# Substitutions in a minibinder against a cofactor biosynthesis protein

The target is a dinitrogenase iron-molybdenum cofactor biosynthesis protein from Bacteroidota, or possibly one domain of it.

Target sequence: MKIAITSLENNKASKMDPRFGRGAFFAVYDSESKEFNFYENEAKDASGGAGPKAAEQVVNLGVNKLLSSDFGPKAKAALESMGIEMLLFSDNEKTVEEILLENL

Starting minibinder, 83 residues: SPPTFVSSLVFRDKNGKEVYEVLLMVKTKEEAEKVLSELKKEGKDPNDIEADSLEEAKAIAEKIVAAAAPGSKAMVFPDDDDQ

Predicted structure:
Amino acid sequence: MKIAITSLENNKASKMDPRFGRGAFFAVYDSESKEFNFYENEAKDASGGAGPKAAEQVVNLGVNKLLSSDFGPKAKAALESMGIEMLLFSDNEKTVEEILLENL
Amino acid sequence: SPPTFVSSLVFRDKNGKEVYEVLLMVKTKEEAEKVLSELKKEGKDPNDIEADSLEEAKAIAEKIVAAAAPGSKAMVFPDDDDQ
Repeated sequence: MKIAITSLENNKASKMDPRFGRGAFFAVYDSESKEFNFYENEAKDASGGAGPKAAEQVVNLGVNKLLSSDFGPKAKAALESMGIEMLLFSDNEKTVEEILLENL
Repeated sequence: SPPTFVSSLVFRDKNGKEVYEVLLMVKTKEEAEKVLSELKKEGKDPNDIEADSLEEAKAIAEKIVAAAAPGSKAMVFPDDDDQ
């Protein structure tokens, strides 16, 4: 099972990125392999439609559960259509490692 | 079974301006590749499909889904904001 959050940096000590569609990285934890992987968000520099483009990438990474401080209505519609569990979550103190492990 | 893969199509007006993004939601990556291949055989570029209205974009998307495997879906978004 894979759980993800937007991350300011490409490492597990990073804080979460409060932006979904234009966030810097996706931090992904795989509970089966117990590994963290980081992917640059391909949508962050899009001219428009960043929410749906970010949702496309998240789905195609095989993510099952996704944490963000905000989901725009277009991103939310795409993620719901694909059966991704969304959790509204905001924190500026914990690392993405801590957040992902605590929300499995 | 529900779709597990997404591929994007980009719709542009006659001036080449990106006006809609379509998320093609299919069961597998291989099905998306098949759909994209069929579009190319018809002379269509998945990143440059002409549509001059949302209604036209939705009609084109519906035809693409109708030719795709059962359980496929499409969502059409105006390319006018980030959300």

The target site has two helical stretches, one including P52, K53, E56, V59 and N60, the other K74, A77, A78, S81 and M82. Loops add R22, S47 to G49, F71 and G72. The binder faces them with three strands and nearby loops, including an acidic tail.

All structures and binding outcomes here are computational estimates, and none has been measured. Each design is made from the incumbent, the best design so far, and replaces it only by ranking higher.

## 1. E21S

What happens when serine replaces glutamate in the binder's second strand?

Prediction: The design ranks lower. Binder E21 lies against target K53 and forms a salt bridge with it, though it also sits near the like-charged E56. The serine variant cannot be placed reliably on the target. Serine may give up the K53 interaction while offering too little in return.

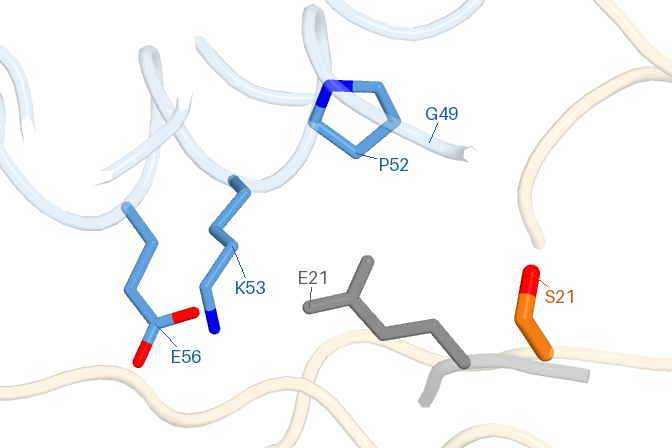
E21S is shown with the old side chain in gray, the new one in orange, and target G49, P52, K53 and E56 in blue. The close-ups each come from a single predicted structure, whose polar contacts are dashed; the description keeps to bonds found in a majority of the models.

## 2. V6I/M25S

How does the binder fare with isoleucine in its first strand and serine in its second?

Prediction: Predicted affinity decreases. In the incumbent, V6 touches target E56, V59 and M82, while M25 touches A78, S81 and M82. Both substitutions thus alter the binder's cover over M82, but with no dependable model of the new complex, neither can be singled out.

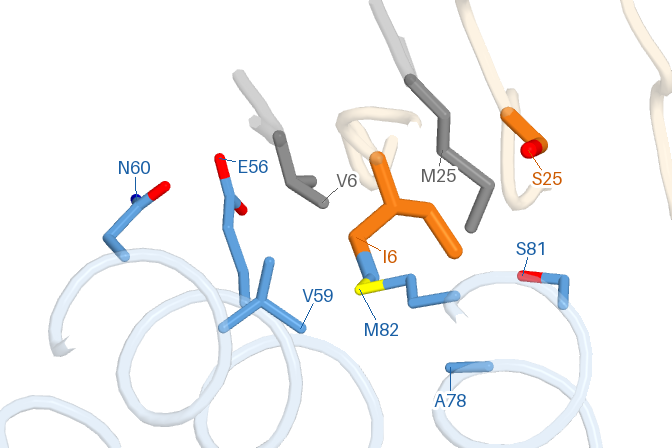
V6I/M25S appears beside target E56, V59, A78, S81 and M82.

## 3. F5R/V6G/D79N

What follows from arginine and glycine in the first strand, plus asparagine in the tail?

Prediction: Predicted binding is reduced. Binder F5 originally meets target N60, V6 lies against E56, V59 and M82, and D79 touches G48 and hydrogen-bonds to the G49 backbone. The variant's placement is uncertain. Glycine removes a nonpolar side chain and can loosen a strand, though the other substitutions may also contribute.

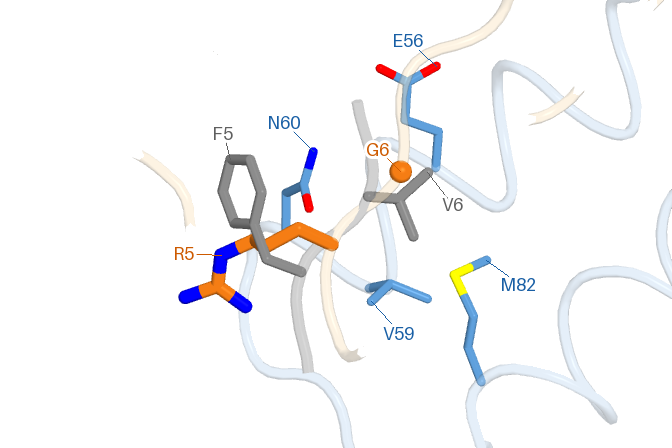
F5R/V6G is drawn with target E56, V59, N60 and M82.

## 4. V6L

What does leucine alone do at binder position 6?

Prediction: Predicted affinity is higher, and V6L is carried forward. Like valine, leucine contacts target E56, V59 and M82 and makes a backbone hydrogen bond to N60. Its longer side chain may fill this largely nonpolar patch better. The gain comes even though binder K73 loses its hydrogen bonds to target S81.

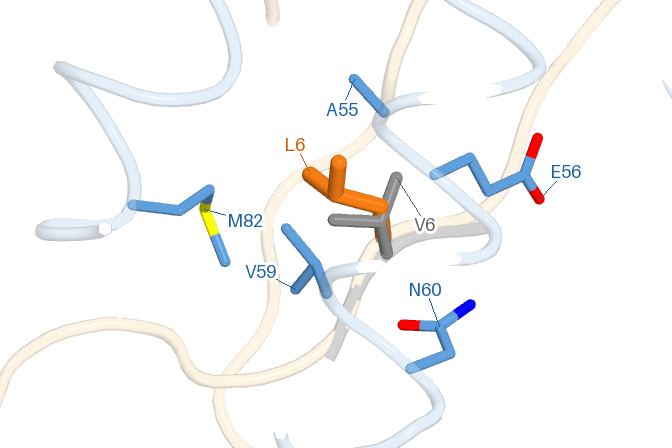
V6L is shown among target A55, E56, V59, N60 and M82.

## 5. M75K/P78Y

How do lysine and tyrosine in the third strand affect the ranking?

Prediction: The design ranks far lower. Binder M75 rests against target A77 and A78 in the incumbent, and the P78 backbone hydrogen-bonds to K74. No trustworthy arrangement emerges for the variant. A charge facing alanines could be costly, as could losing proline's rigidity.

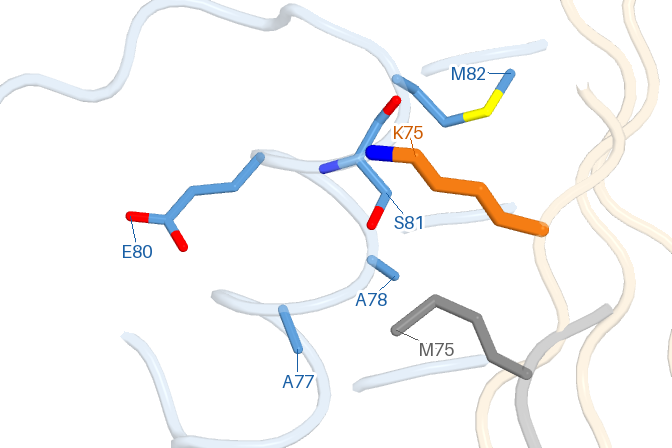
M75K is overlaid on the earlier design's pose, near target A77, A78 and S81.

## 6. M25A/Q83N

What comes of shortening a second-strand side chain and the binder's terminal one?

Prediction: Predicted binding is improved, and both substitutions join the incumbent. Binder A25 keeps methionine's contact with target M82 but gives up S81. Whereas Q83 has no stable partner in the preceding incumbent, N83 touches target G72 and bonds backbone to backbone with K74.

Elsewhere, binder K73 regains its hydrogen bonds to S81 and L23 reaches E56, while binder P3, S8 and M75 lose some contact. The gain could come from either substitution or both.

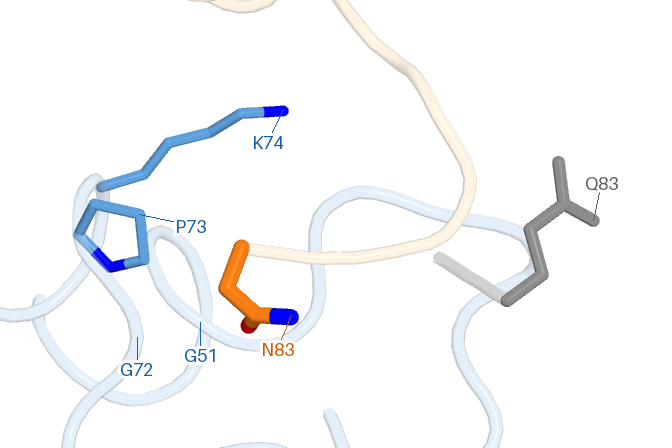
Q83N is shown near target G72, P73 and K74, with the old binder overlaid on the new pose.

## 7. E21I

What happens when isoleucine replaces the second-strand glutamate?

Prediction: There is a large predicted gain, and E21I is kept. Binder I21 forfeits the salt bridge but lies against both target P52 and K53. Binder S8 also recovers a hydrogen bond to target E56, and E18 gains one to S47.

Isoleucine probably relieves repulsion from E56 while covering the proline ring and lysine's hydrocarbon stem. Serine also removes the charge yet ranks lower in design 1, which suggests that the nonpolar surface matters.

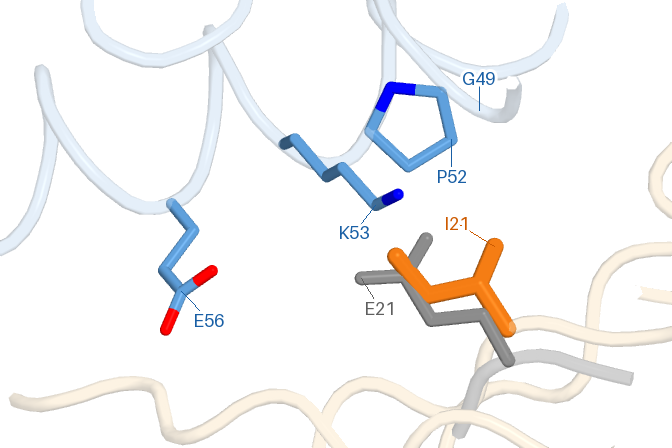
E21I appears with target G49, P52, K53 and E56.

## 8. I21L/K73E/P78L

How does the binder respond to leucines in its second and third strands, with a charge reversal at position 73?

Prediction: Predicted affinity decreases sharply. Binder L21 retains target P52 and K53, but E73 and L78 only graze S81 and K74, where their predecessors form hydrogen bonds. The tail also loses the salt bridges from D81 to target K74 and from D82 to R22. This points toward the third-strand substitutions, although none is isolated.

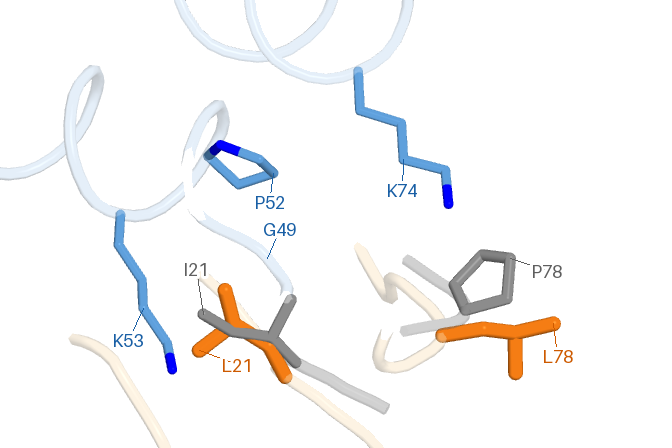
I21L/P78L is drawn beside target G49, P52, K53 and K74.

## 9. A25N

What is the effect of asparagine at position 25 in the second strand?

Prediction: Predicted affinity is much lower. Binder N25 touches target M82 just as alanine does, so the contacts do not explain the result. One possibility is that the polar amide sheds water beside methionine without finding a good hydrogen-bond partner.

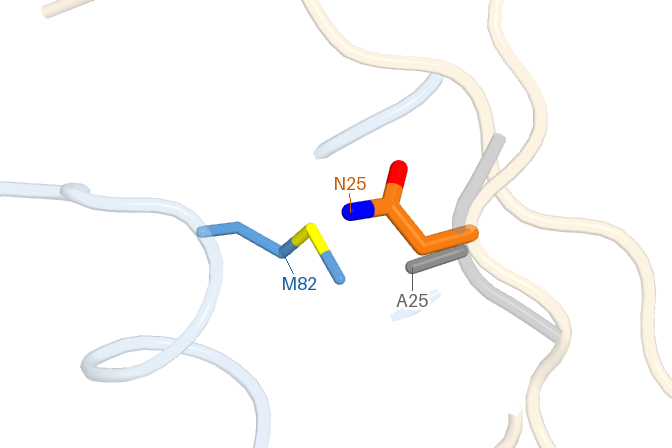
A25N is shown next to target M82.

## 10. P78W

Where does the design rank with tryptophan in place of the third-strand proline?

Prediction: It ranks far lower. Binder W78 preserves the backbone hydrogen bond to target K74, but I21 loses contact with P52. Proline may hold the end of the strand in a shape that seats the wider interface, a reading consistent with the designs containing P78Y and P78L.

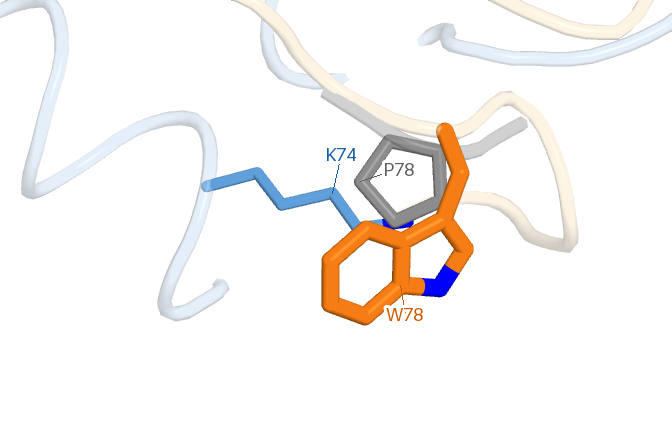
P78W is shown next to target K74.

## 11. L6F/L23A/D80V

What results from a larger side chain in the first strand, a smaller one in the second and valine in the tail?

Prediction: The result is a large predicted loss. In the incumbent, L6 meets target E56, V59 and M82, L23 covers P52, and D80 forms a salt bridge with K74. The new contacts cannot be modelled with confidence. Crowding by phenylalanine, a gap left by alanine and the missing charge are all plausible causes.

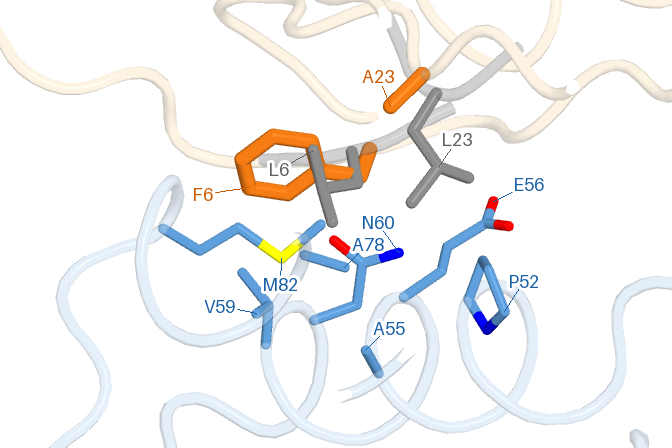
L6F/L23A appears among target P52, E56, V59, A78 and M82.

## 12. L6V/I21F

What if binder position 6 returns to valine while position 21 becomes aromatic?

Prediction: Predicted binding is greatly reduced. Binder V6 still meets target E56, V59 and M82, and F21 still meets P52 and K53. Binder E18 loses its hydrogen bond to S47, but L23 and N83 gain contacts, so the contacts leave the size of the drop unexplained. Design 4 suggests that valine bears some of the cost, and the ring may also fit less well than isoleucine.

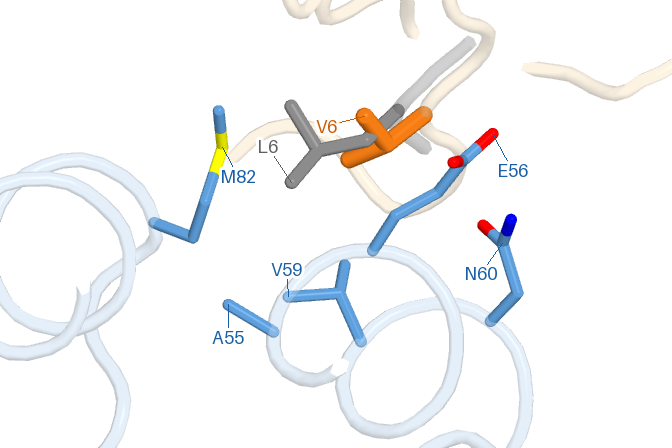
L6V is drawn with target A55, E56, V59, N60 and M82.

## 13. I21V/F77N

How do smaller side chains fare at these second- and third-strand positions?

Prediction: Predicted affinity is far lower. Binder V21 touches target G49 instead of P52 and K53, while N77 keeps phenylalanine's partners, P52 and K74. Binder E18 loses S47 and K53, A25 loses M82, and S8, R12 and V19 find new partners. Less nonpolar surface around target P52 may let the interface shift.

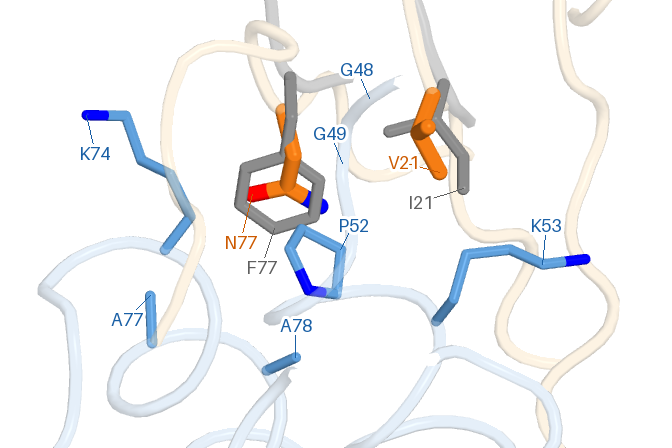
I21V/F77N is shown with target G49, P52, K53 and K74.

## 14. T4K/F5H/D79V

What do lysine and histidine in the first strand do alongside valine in the tail?

Prediction: Predicted affinity increases, and all three substitutions are carried forward. Binder K4, like threonine, only brushes target V59, N60 and M82. H5 keeps phenylalanine's contact with target N60 and adds a hydrogen bond to its amide. V79 rests against target G49, replacing aspartate's G48 contact and hydrogen bond to G49.

Binder L23, F77 and N83 also gain contacts with E56, A78 and A75, respectively. Histidine's polar ring plausibly suits N60, but the credit cannot be divided.

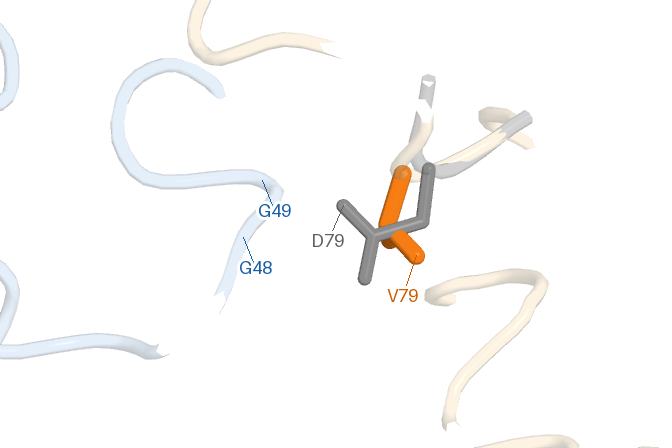
D79V appears beside target G48 and G49.

## 15. E18K/I21V/L23N

What happens when a loop charge is reversed and the second strand takes valine and asparagine?

Prediction: The design ranks much lower. In the incumbent, E18 hydrogen-bonds to target S47 and pairs with K53, while I21 and L23 together cover P52, K53 and E56. The variant has no reliable placement. Lysine could repel K53, and the other substitutions could leave P52 poorly covered.

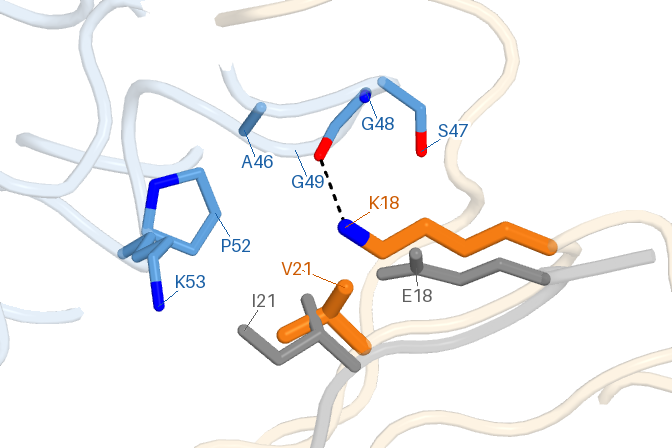
E18K/I21V is drawn near target S47, G49, P52 and K53.

## 16. S7R/L23P

How does the binder fare with arginine in its first strand and proline in its second?

Prediction: Predicted affinity decreases steeply. Binder position 7 only skims target E56 with either side chain, but P23 loses leucine's contacts with P52 and E56. Hydrogen bonds from binder E18 to S47 and from K73 to the S81 side chain also disappear. Proline lacks the backbone NH used in strand pairing and is the likelier cause, though it is not tested alone.

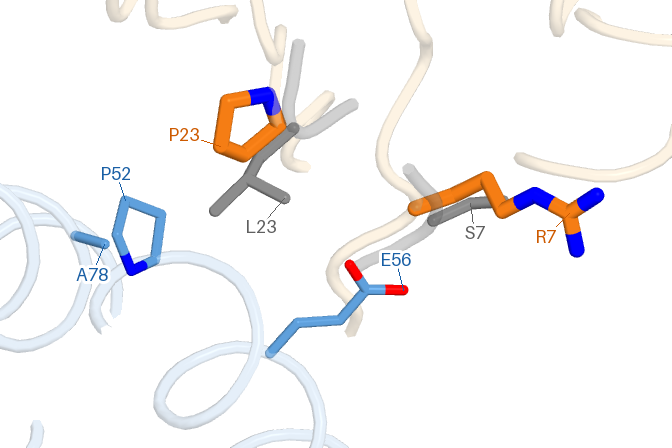
S7R/L23P is shown with target P52, E56 and A78.

## The final incumbent

Design 14 is the best overall. It carries T4K/F5H/V6L/E21I/M25A/D79V/Q83N, ranks far higher than the start and has a confidently predicted interface.

Final sequence: SPPKHLSSLVFRDKNGKEVYIVLLAVKTKEEAEKVLSELKKEGKDPNDIEADSLEEAKAIAEKIVAAAAPGSKAMVFPVDDDN

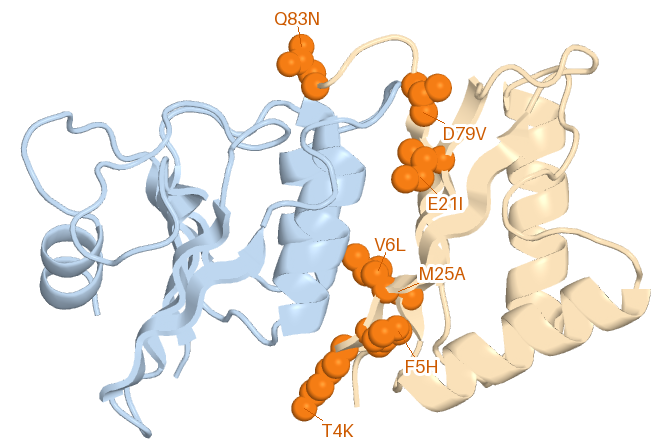
The final complex shows the target in pale blue and the binder in pale orange, with side chains that differ from the start as orange spheres.

## What this target wants from a binder

The predictions favor a nonpolar strand face with carefully sized side chains. The clearest evidence, from single substitutions, supports binder L6 against target V59 and M82, I21 against P52 and K53, alanine over asparagine at position 25, and proline over tryptophan at 78. Binder L23, M75 and F77 complete this face over target P52, A77 and A78, although they are changed only in combinations.

Around that core, the favored design supplies matching polar groups. Binder E18 pairs with target K53, D80 and D81 with K74, and D82 with R22. Hydrogen bonds link binder H5 to N60, S8 to E56, K73 to S81, and the N83 backbone to K74 and A75.

The predictions disfavor glutamate or serine at binder position 21. More tentatively, they argue against glycine or an aromatic ring at 6, small or polar replacements at 23 and 77, proline at 23, a charge at 75, and charge reversals at 18 and 73. Keeping the same target neighbors is not enough, since side chains with identical partners can differ widely in predicted affinity.